User: The target is 7,8-dihydroneopterin aldolase: MTQGRLVLQGLVFHAYHGHCPEEAVLGGRFVVDVEMRLSLAEIQDDLSRTVDYAQVYERVRQEVTGQRRRLIETLADQIAERLWQSYPQLEALTVRVHKPHAPLPGLFEDVYVEVDRRRAVSRAEAS

The starting binder is a nanobody: EVQLVESGGGLVQPGGSLRLSCAASGRTSSLYKMGWFRQAPGQEREFVALIGLRGGDADYSDSAKGRFTISRDNAKNTVYLQMNSLKPEDTGVYFCAALTAGPNIKAYWGQGTQVTVSS

Structure prediction before any mutation:
Amino acid sequence: MTQGRLVLQGLVFHAYHGHCPEEAVLGGRFVVDVEMRLSLAEIQDDLSRTVDYAQVYERVRQEVTGQRRRLIETLADQIAERLWQSYPQLEALTVRVHKPHAPLPGLFEDVYVEVDRRRAVSRAEAS
Amino acid sequence: EVQLVESGGGLVQPGGSLRLSCAASGRTSSLYKMGWFRQAPGQEREFVALIGLRGGDADYSDSAKGRFTISRDNAKNTVYLQMNSLKPEDTGVYFCAALTAGPNIKAYWGQGTQVTVSS
């Protein structure tokens, strides 16, 4: 059984998420990564048999540019929940939301949150 | 105590170009991003472009992508907006904005410079 990952990496948006009101006035750069684990065994070169990554992009875009969130943790969780419910064939999902221009006083490379979803493995026959 | 002064606005025909400048003065060492917003008559102020002053990449609105370029000159504490292929819908007052890094986060705005795209 072929297991694989479909990854959308480095999706860049301008949005107004942030806890501090002054921060939300100008908005900033947010970057989203999506990693989906699924079976690739029966794709048969047919888009309807896999996850359409253009549709995934649009769902992510809608979440990032829609309701403003105070915390990137909340944004990441909402993106993950929407994708998880939209694609029941996913065996696992990882969503990262980056805020590389967070208003911290020091030098740094990145600030991000990562959320995970995973289907429970059935143990009915073993239990 | 940051002052922002815009310049470079004016009247231009559709398809033309303008370059806006925003010079920052005062306590500029805490600034970590600057950018441009615009406001057409009767409309809310909208995002055009932002750039990080501490090595960050530039971000653009959908309407600006491919036509506008934001850049910076840290030695002069100045950011620029190169606007090409201008359209009548780009008409408005262009405001420079800046944000300081924490713990005392503050936003600053300039007075604005008028851009008019008209035949």

Where do they meet?

Advisor: The site spans the target's strand residues His14 and Arg29, the stretch from Cys20 to Gly27, and the loop from Pro100 to Phe108. Numbering is sequential along each chain, not by an antibody scheme. All structures and outcomes here come from computation, not experiment.

User: Binder Asp59, in CDR2, forms a salt bridge with target Arg29. Tell me plainly whether Asp59Glu helps or harms binding.

Advisor: Neither, really, in the prediction. The longer Glu59 hydrogen-bonds to target His14 and the Arg29 backbone but gives up the salt bridge, apparently an even trade. The parent sequence, meaning the best so far, stays.

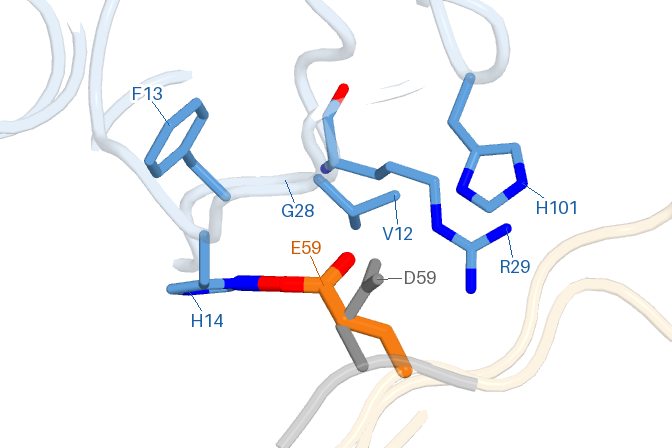
Asp59Glu near target His14 and Arg29, with the old side chain gray, the new one orange and target residues blue. Throughout, dashed lines are the polar contacts of just the one model drawn; the discussion ignores those that don't recur across predictions.

User: Binder Asp57 contacts target Arg29 and His101, while Ile105 in CDR3 rests against target Cys20 and Pro103. Suppose Asp57Ser+Ile105Lys is introduced. What happens?

Advisor: Predicted binding weakens. The variant cannot be placed reliably on the target, so its contacts are unknown. Removing a salt-bridging acid or charging a nonpolar contact could each hurt.

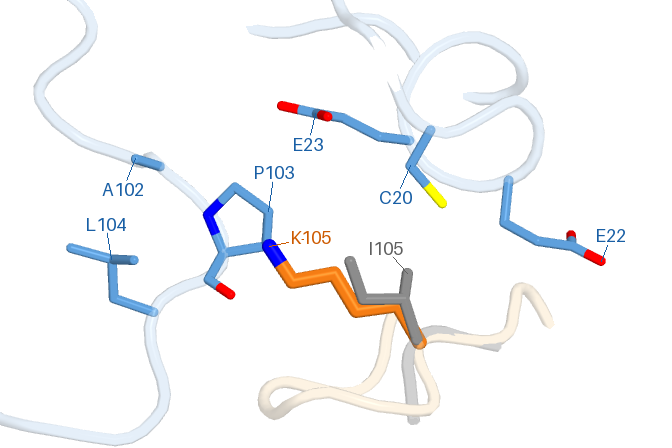
Ile105Lys, overlaid on the parent's pose, near target Cys20 and Pro103.

User: Binder Tyr32, in CDR1, lies along target His101 to Pro103 and hydrogen-bonds to the His101 backbone. Could Tyr32His boost binding?

Advisor: Yes, predicted binding improves, and this variant becomes the parent sequence. His32 keeps those contacts and adds a bond to the target's Ala102 backbone. The smaller ring may fit this loop better, although contacts also shift elsewhere.

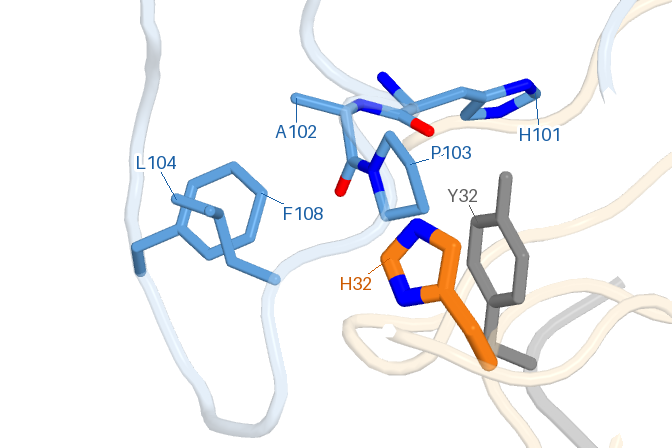
Tyr32His beside target His101, Ala102 and Pro103.

User: The backbone of binder Ala58 hydrogen-bonds to target Arg29. Can you tell me whether Ala58Tyr improves affinity?

Advisor: No, computed affinity drops. That bond survives, while the binder both gains and loses contacts along the target's His101 loop. These shifts don't clearly explain the decline.

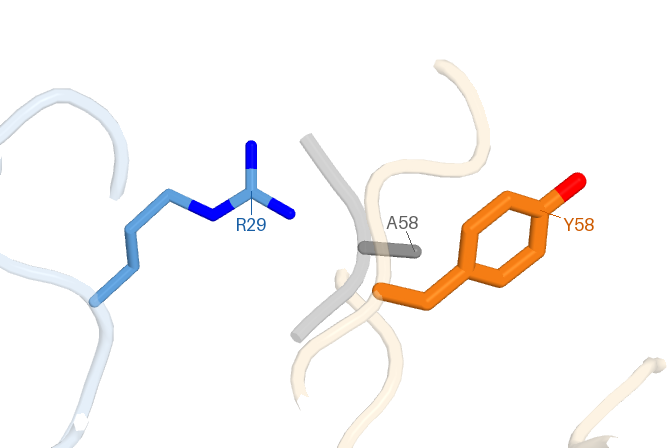
Ala58Tyr beside target Arg29.

User: Binder Lys33 bonds to the target's Gly27 backbone and leans on its His101. Does Lys33Gln help or harm?

Advisor: Neither, by prediction, so Lys33 stays. Gln33 still touches His101 but loses the Gly27 bond. Binder Asp59 regains a salt bridge to target Arg29, which may compensate.

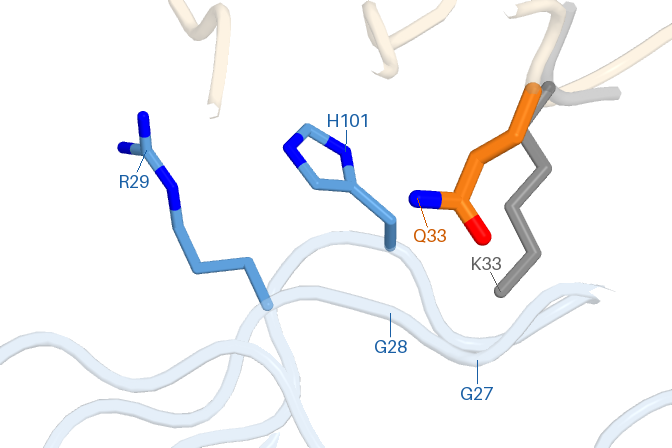
Lys33Gln near target Gly27 and His101.

User: Binder Ala97, in CDR3, sits against target Leu26. What would happen with Ala97Val?

Advisor: Binding is expected to weaken. Val97 still meets Leu26, but binder Leu99 leaves target Glu23, and binder Ala107 loses its backbone bond to target Glu22. The branched side chain may nudge CDR3 out of place.

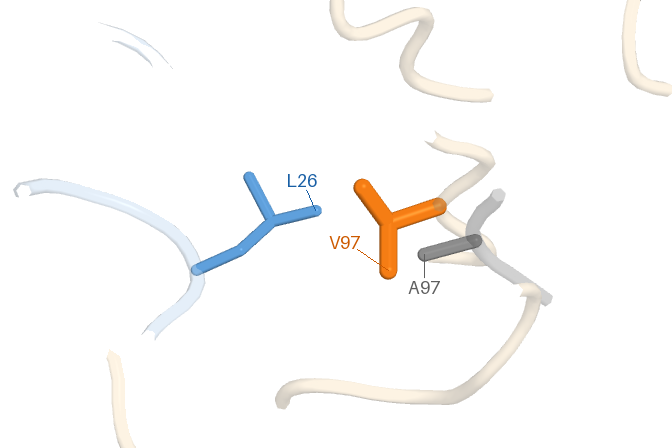
Ala97Val beside target Leu26.

User: Binder His32 bonds to the backbone of target His101 and Ala102, and Lys33 to that of target Gly27. Could His32Tyr+Lys33Gln boost binding?

Advisor: No, it reduces modelled binding. Of those bonds only the one to Ala102 remains, though Gln33 adds one to His101. Since Lys33Gln alone is neutral, the returning tyrosine is the likelier cause.

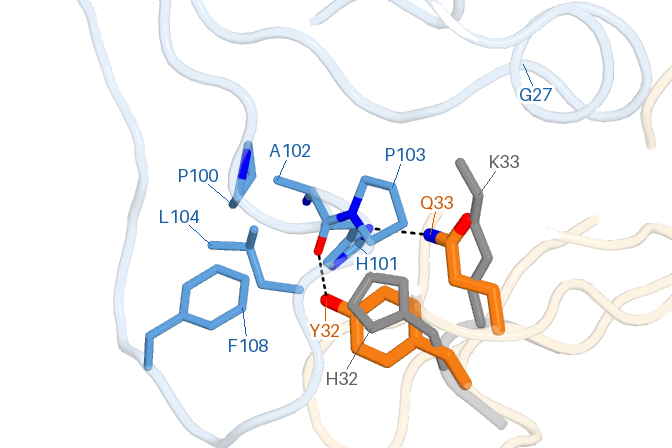
His32Tyr+Lys33Gln near target Gly27, His101 and Ala102.

User: Binder Gly55 has no stable target contact, and binder Ala98 only grazes target Leu26. Does Gly55Asp+Ala98Val improve affinity?

Advisor: Yes, predicted affinity improves, and both mutations enter the parent sequence. Asp55 merely brushes target His101, as Val98 does Leu26. However, binder Asp57 and Asp59 both gain salt bridges to target Arg29, so the benefit may be indirect. Neither mutation can be credited alone.

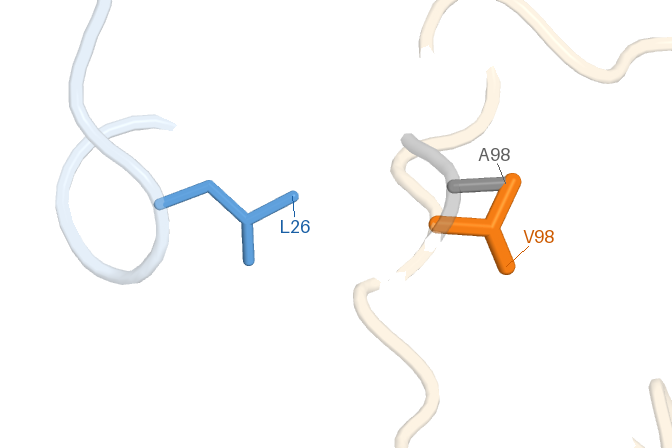
Ala98Val near target Leu26.

User: Binder Asp57 now engages target Arg29 and His101, and the binder's Ala107 backbone bonds to target Glu22. Does Asp57Glu+Ala107Asn help or harm?

Advisor: Neither, according to the model, so the parent sequence stands. Glu57 keeps the salt bridge but loses His101, which binder Asp55 picks up. Asn107 bonds to the Glu22 backbone and touches target Leu26. Preserving the charge probably cushions the change.

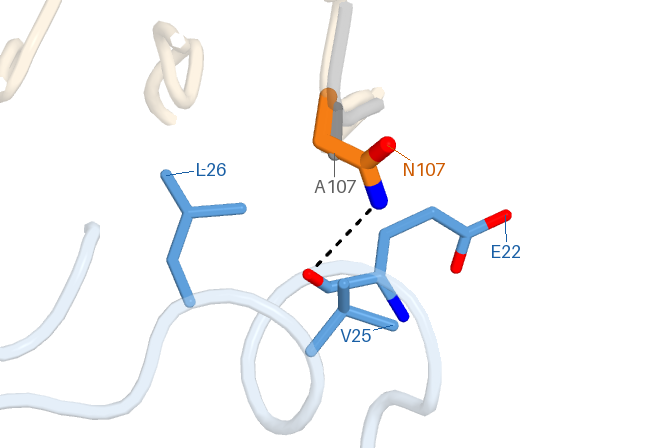
Ala107Asn near target Glu22, Val25 and Leu26.

User: Suppose Ala107Phe replaces that same alanine, bonded to target Glu22. What happens?

Advisor: Predicted binding weakens sharply. Phe107 presses against target Glu22, Val25 and Leu26, but the hydrogen bond disappears, and binder Ile105 and Trp109 each lose a contact. The ring seems too bulky for a spot that accommodates asparagine.

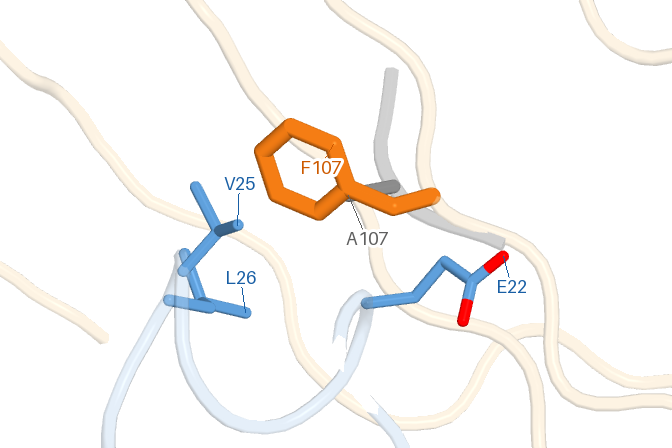
Ala107Phe beside target Glu22, Val25 and Leu26.

User: Binder Thr100 skims target Pro103, and binder Gly102 bonds to it backbone to backbone. Could Thr100Tyr+Gly102Val boost binding?

Advisor: No, computed binding stays level, and neither is kept. Tyr100 remains peripheral, while Val102 retains the bond and nestles against target Pro103 to Pro105. That extra contact brings no evident gain.

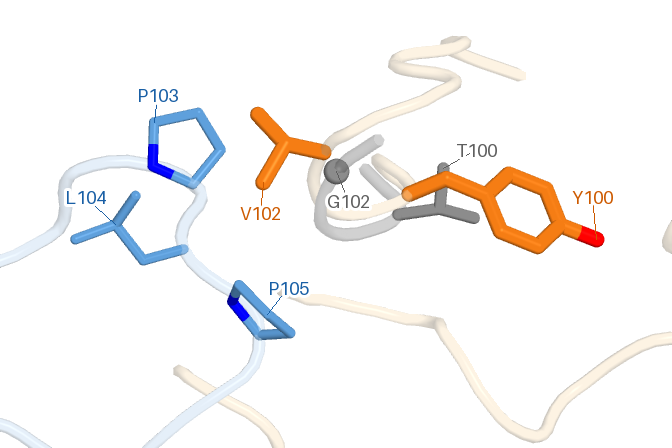
Thr100Tyr+Gly102Val near target Pro103, Leu104 and Pro105.

User: Binder Leu50 lightly touches target His14, Leu26 and Gly27, while binder Asp59 pairs with target Arg29. Does Leu50Gln+Asp59Glu improve affinity?

Advisor: No, modelled affinity drops. Gln50 bonds to the Gly27 backbone, Glu59 again swaps its salt bridge for hydrogen bonds, and CDR3 loses contacts. Asp59Glu alone is neutral in the starting binder, so suspicion falls on placing polar glutamine beside nonpolar Leu26, though that mutation is not isolated.

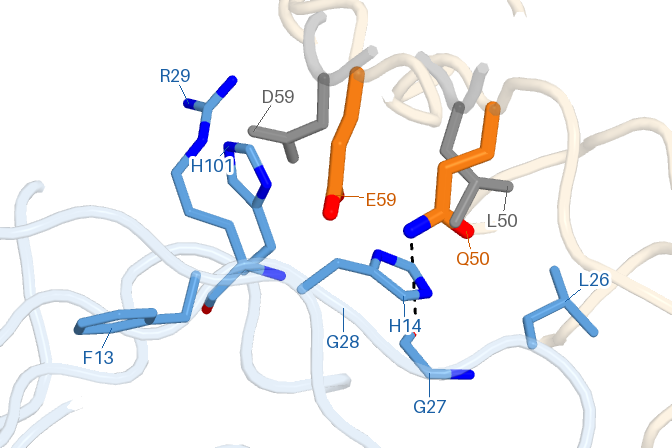
Leu50Gln+Asp59Glu near target His14, Leu26, Gly27 and Arg29.

User: Binder Asp55 brushes target His101, and binder Asp57 bonds to both His101 and Arg29. Does Asp55Gly+Asp57Leu help or harm?

Advisor: It harms predicted binding. Gly55 makes no lasting contact, and Leu57 touches His101 without the hydrogen bond or salt bridge. Losing those plausibly matters, but both acids go at once.

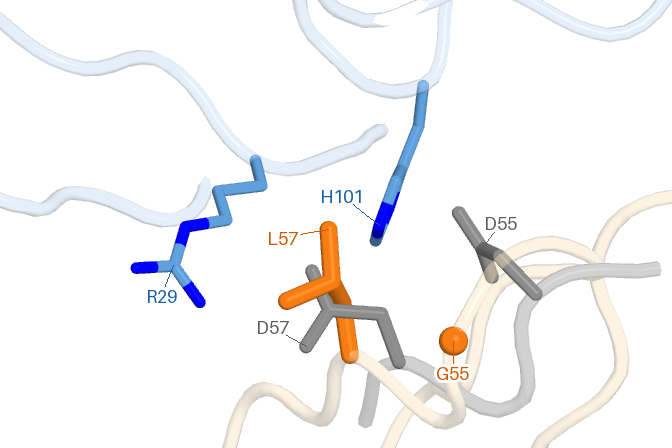
Asp55Gly+Asp57Leu near target Arg29 and His101.

User: Binder Gly52, in CDR2, makes no consistent contact with the target. What would Gly52Leu do?

Advisor: Binding is expected to improve, and the mutation joins the parent sequence. Leu52 reaches target His101, probably filling space that glycine leaves empty, although binder Trp109 loses touch with target Leu26.

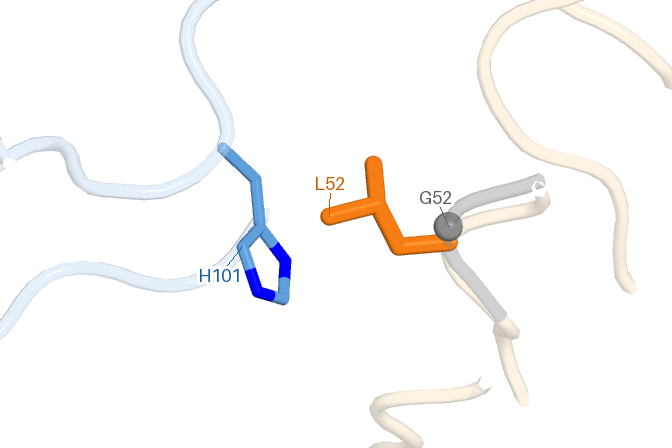
Gly52Leu beside target His101.

User: Binder Asp57 and Asp59 both form salt bridges with target Arg29. Could Asp57Asn+Asp59Glu boost binding?

Advisor: No, it greatly reduces predicted binding. Asn57 hydrogen-bonds to Arg29 but loses the salt bridge and its bond to target His101. Glu59 keeps its own bridge, while CDR3 loses a contact with target Cys20 and a bond to Glu22. The missing charge at binder position 57 is a likely contributor, though the pair prevents firm attribution.

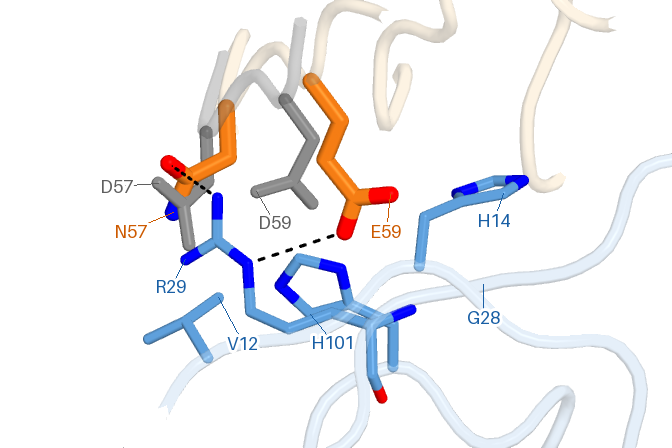
Asp57Asn+Asp59Glu near target His14, Arg29 and His101.

User: Which variant is best overall?

Advisor: Tyr32His+Gly52Leu+Gly55Asp+Ala98Val has a confidently modelled interface and is predicted to bind far better than the start. Its sequence is: EVQLVESGGGLVQPGGSLRLSCAASGRTSSLHKMGWFRQAPGQEREFVALILLRDGDADYSDSAKGRFTISRDNAKNTVYLQMNSLKPEDTGVYFCAVLTAGPNIKAYWGQGTQVTVSS

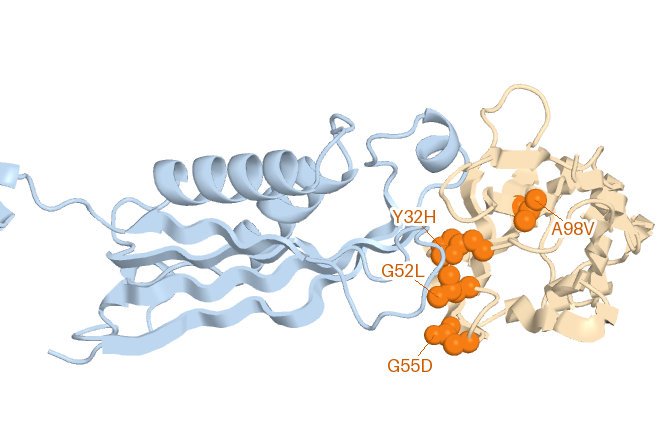
The whole complex, with the target pale blue, the binder pale orange and side chains differing from the start as orange spheres.

User: What does this target want from a binder?

Advisor: The predictions favor acids at binder positions 57 and 59, facing target Arg29. Every variant that removes the charge at 57 fares worse, though always alongside another mutation. Around target His101, they favor histidine over tyrosine at binder position 32 and leucine over glycine at 52. Binder Asp55 and Val98 are supported only as a pair.

Nonpolar contacts carry much of the rest: binder Phe37, Leu50 and Ala97 surround target Leu26, binder Phe47 and Trp109 meet target His14 and Val25 respectively, and binder Leu99 and Ile105 cover target Pro103. Binder positions 58, 102 and 107 hydrogen-bond through their backbones.

The predictions argue against aromatic rings at binder positions 58 and 107, valine at 97 and, less certainly, glutamine at 50 or lysine at 105. Added bulk seems most useful where it reaches the target without displacing existing bonds.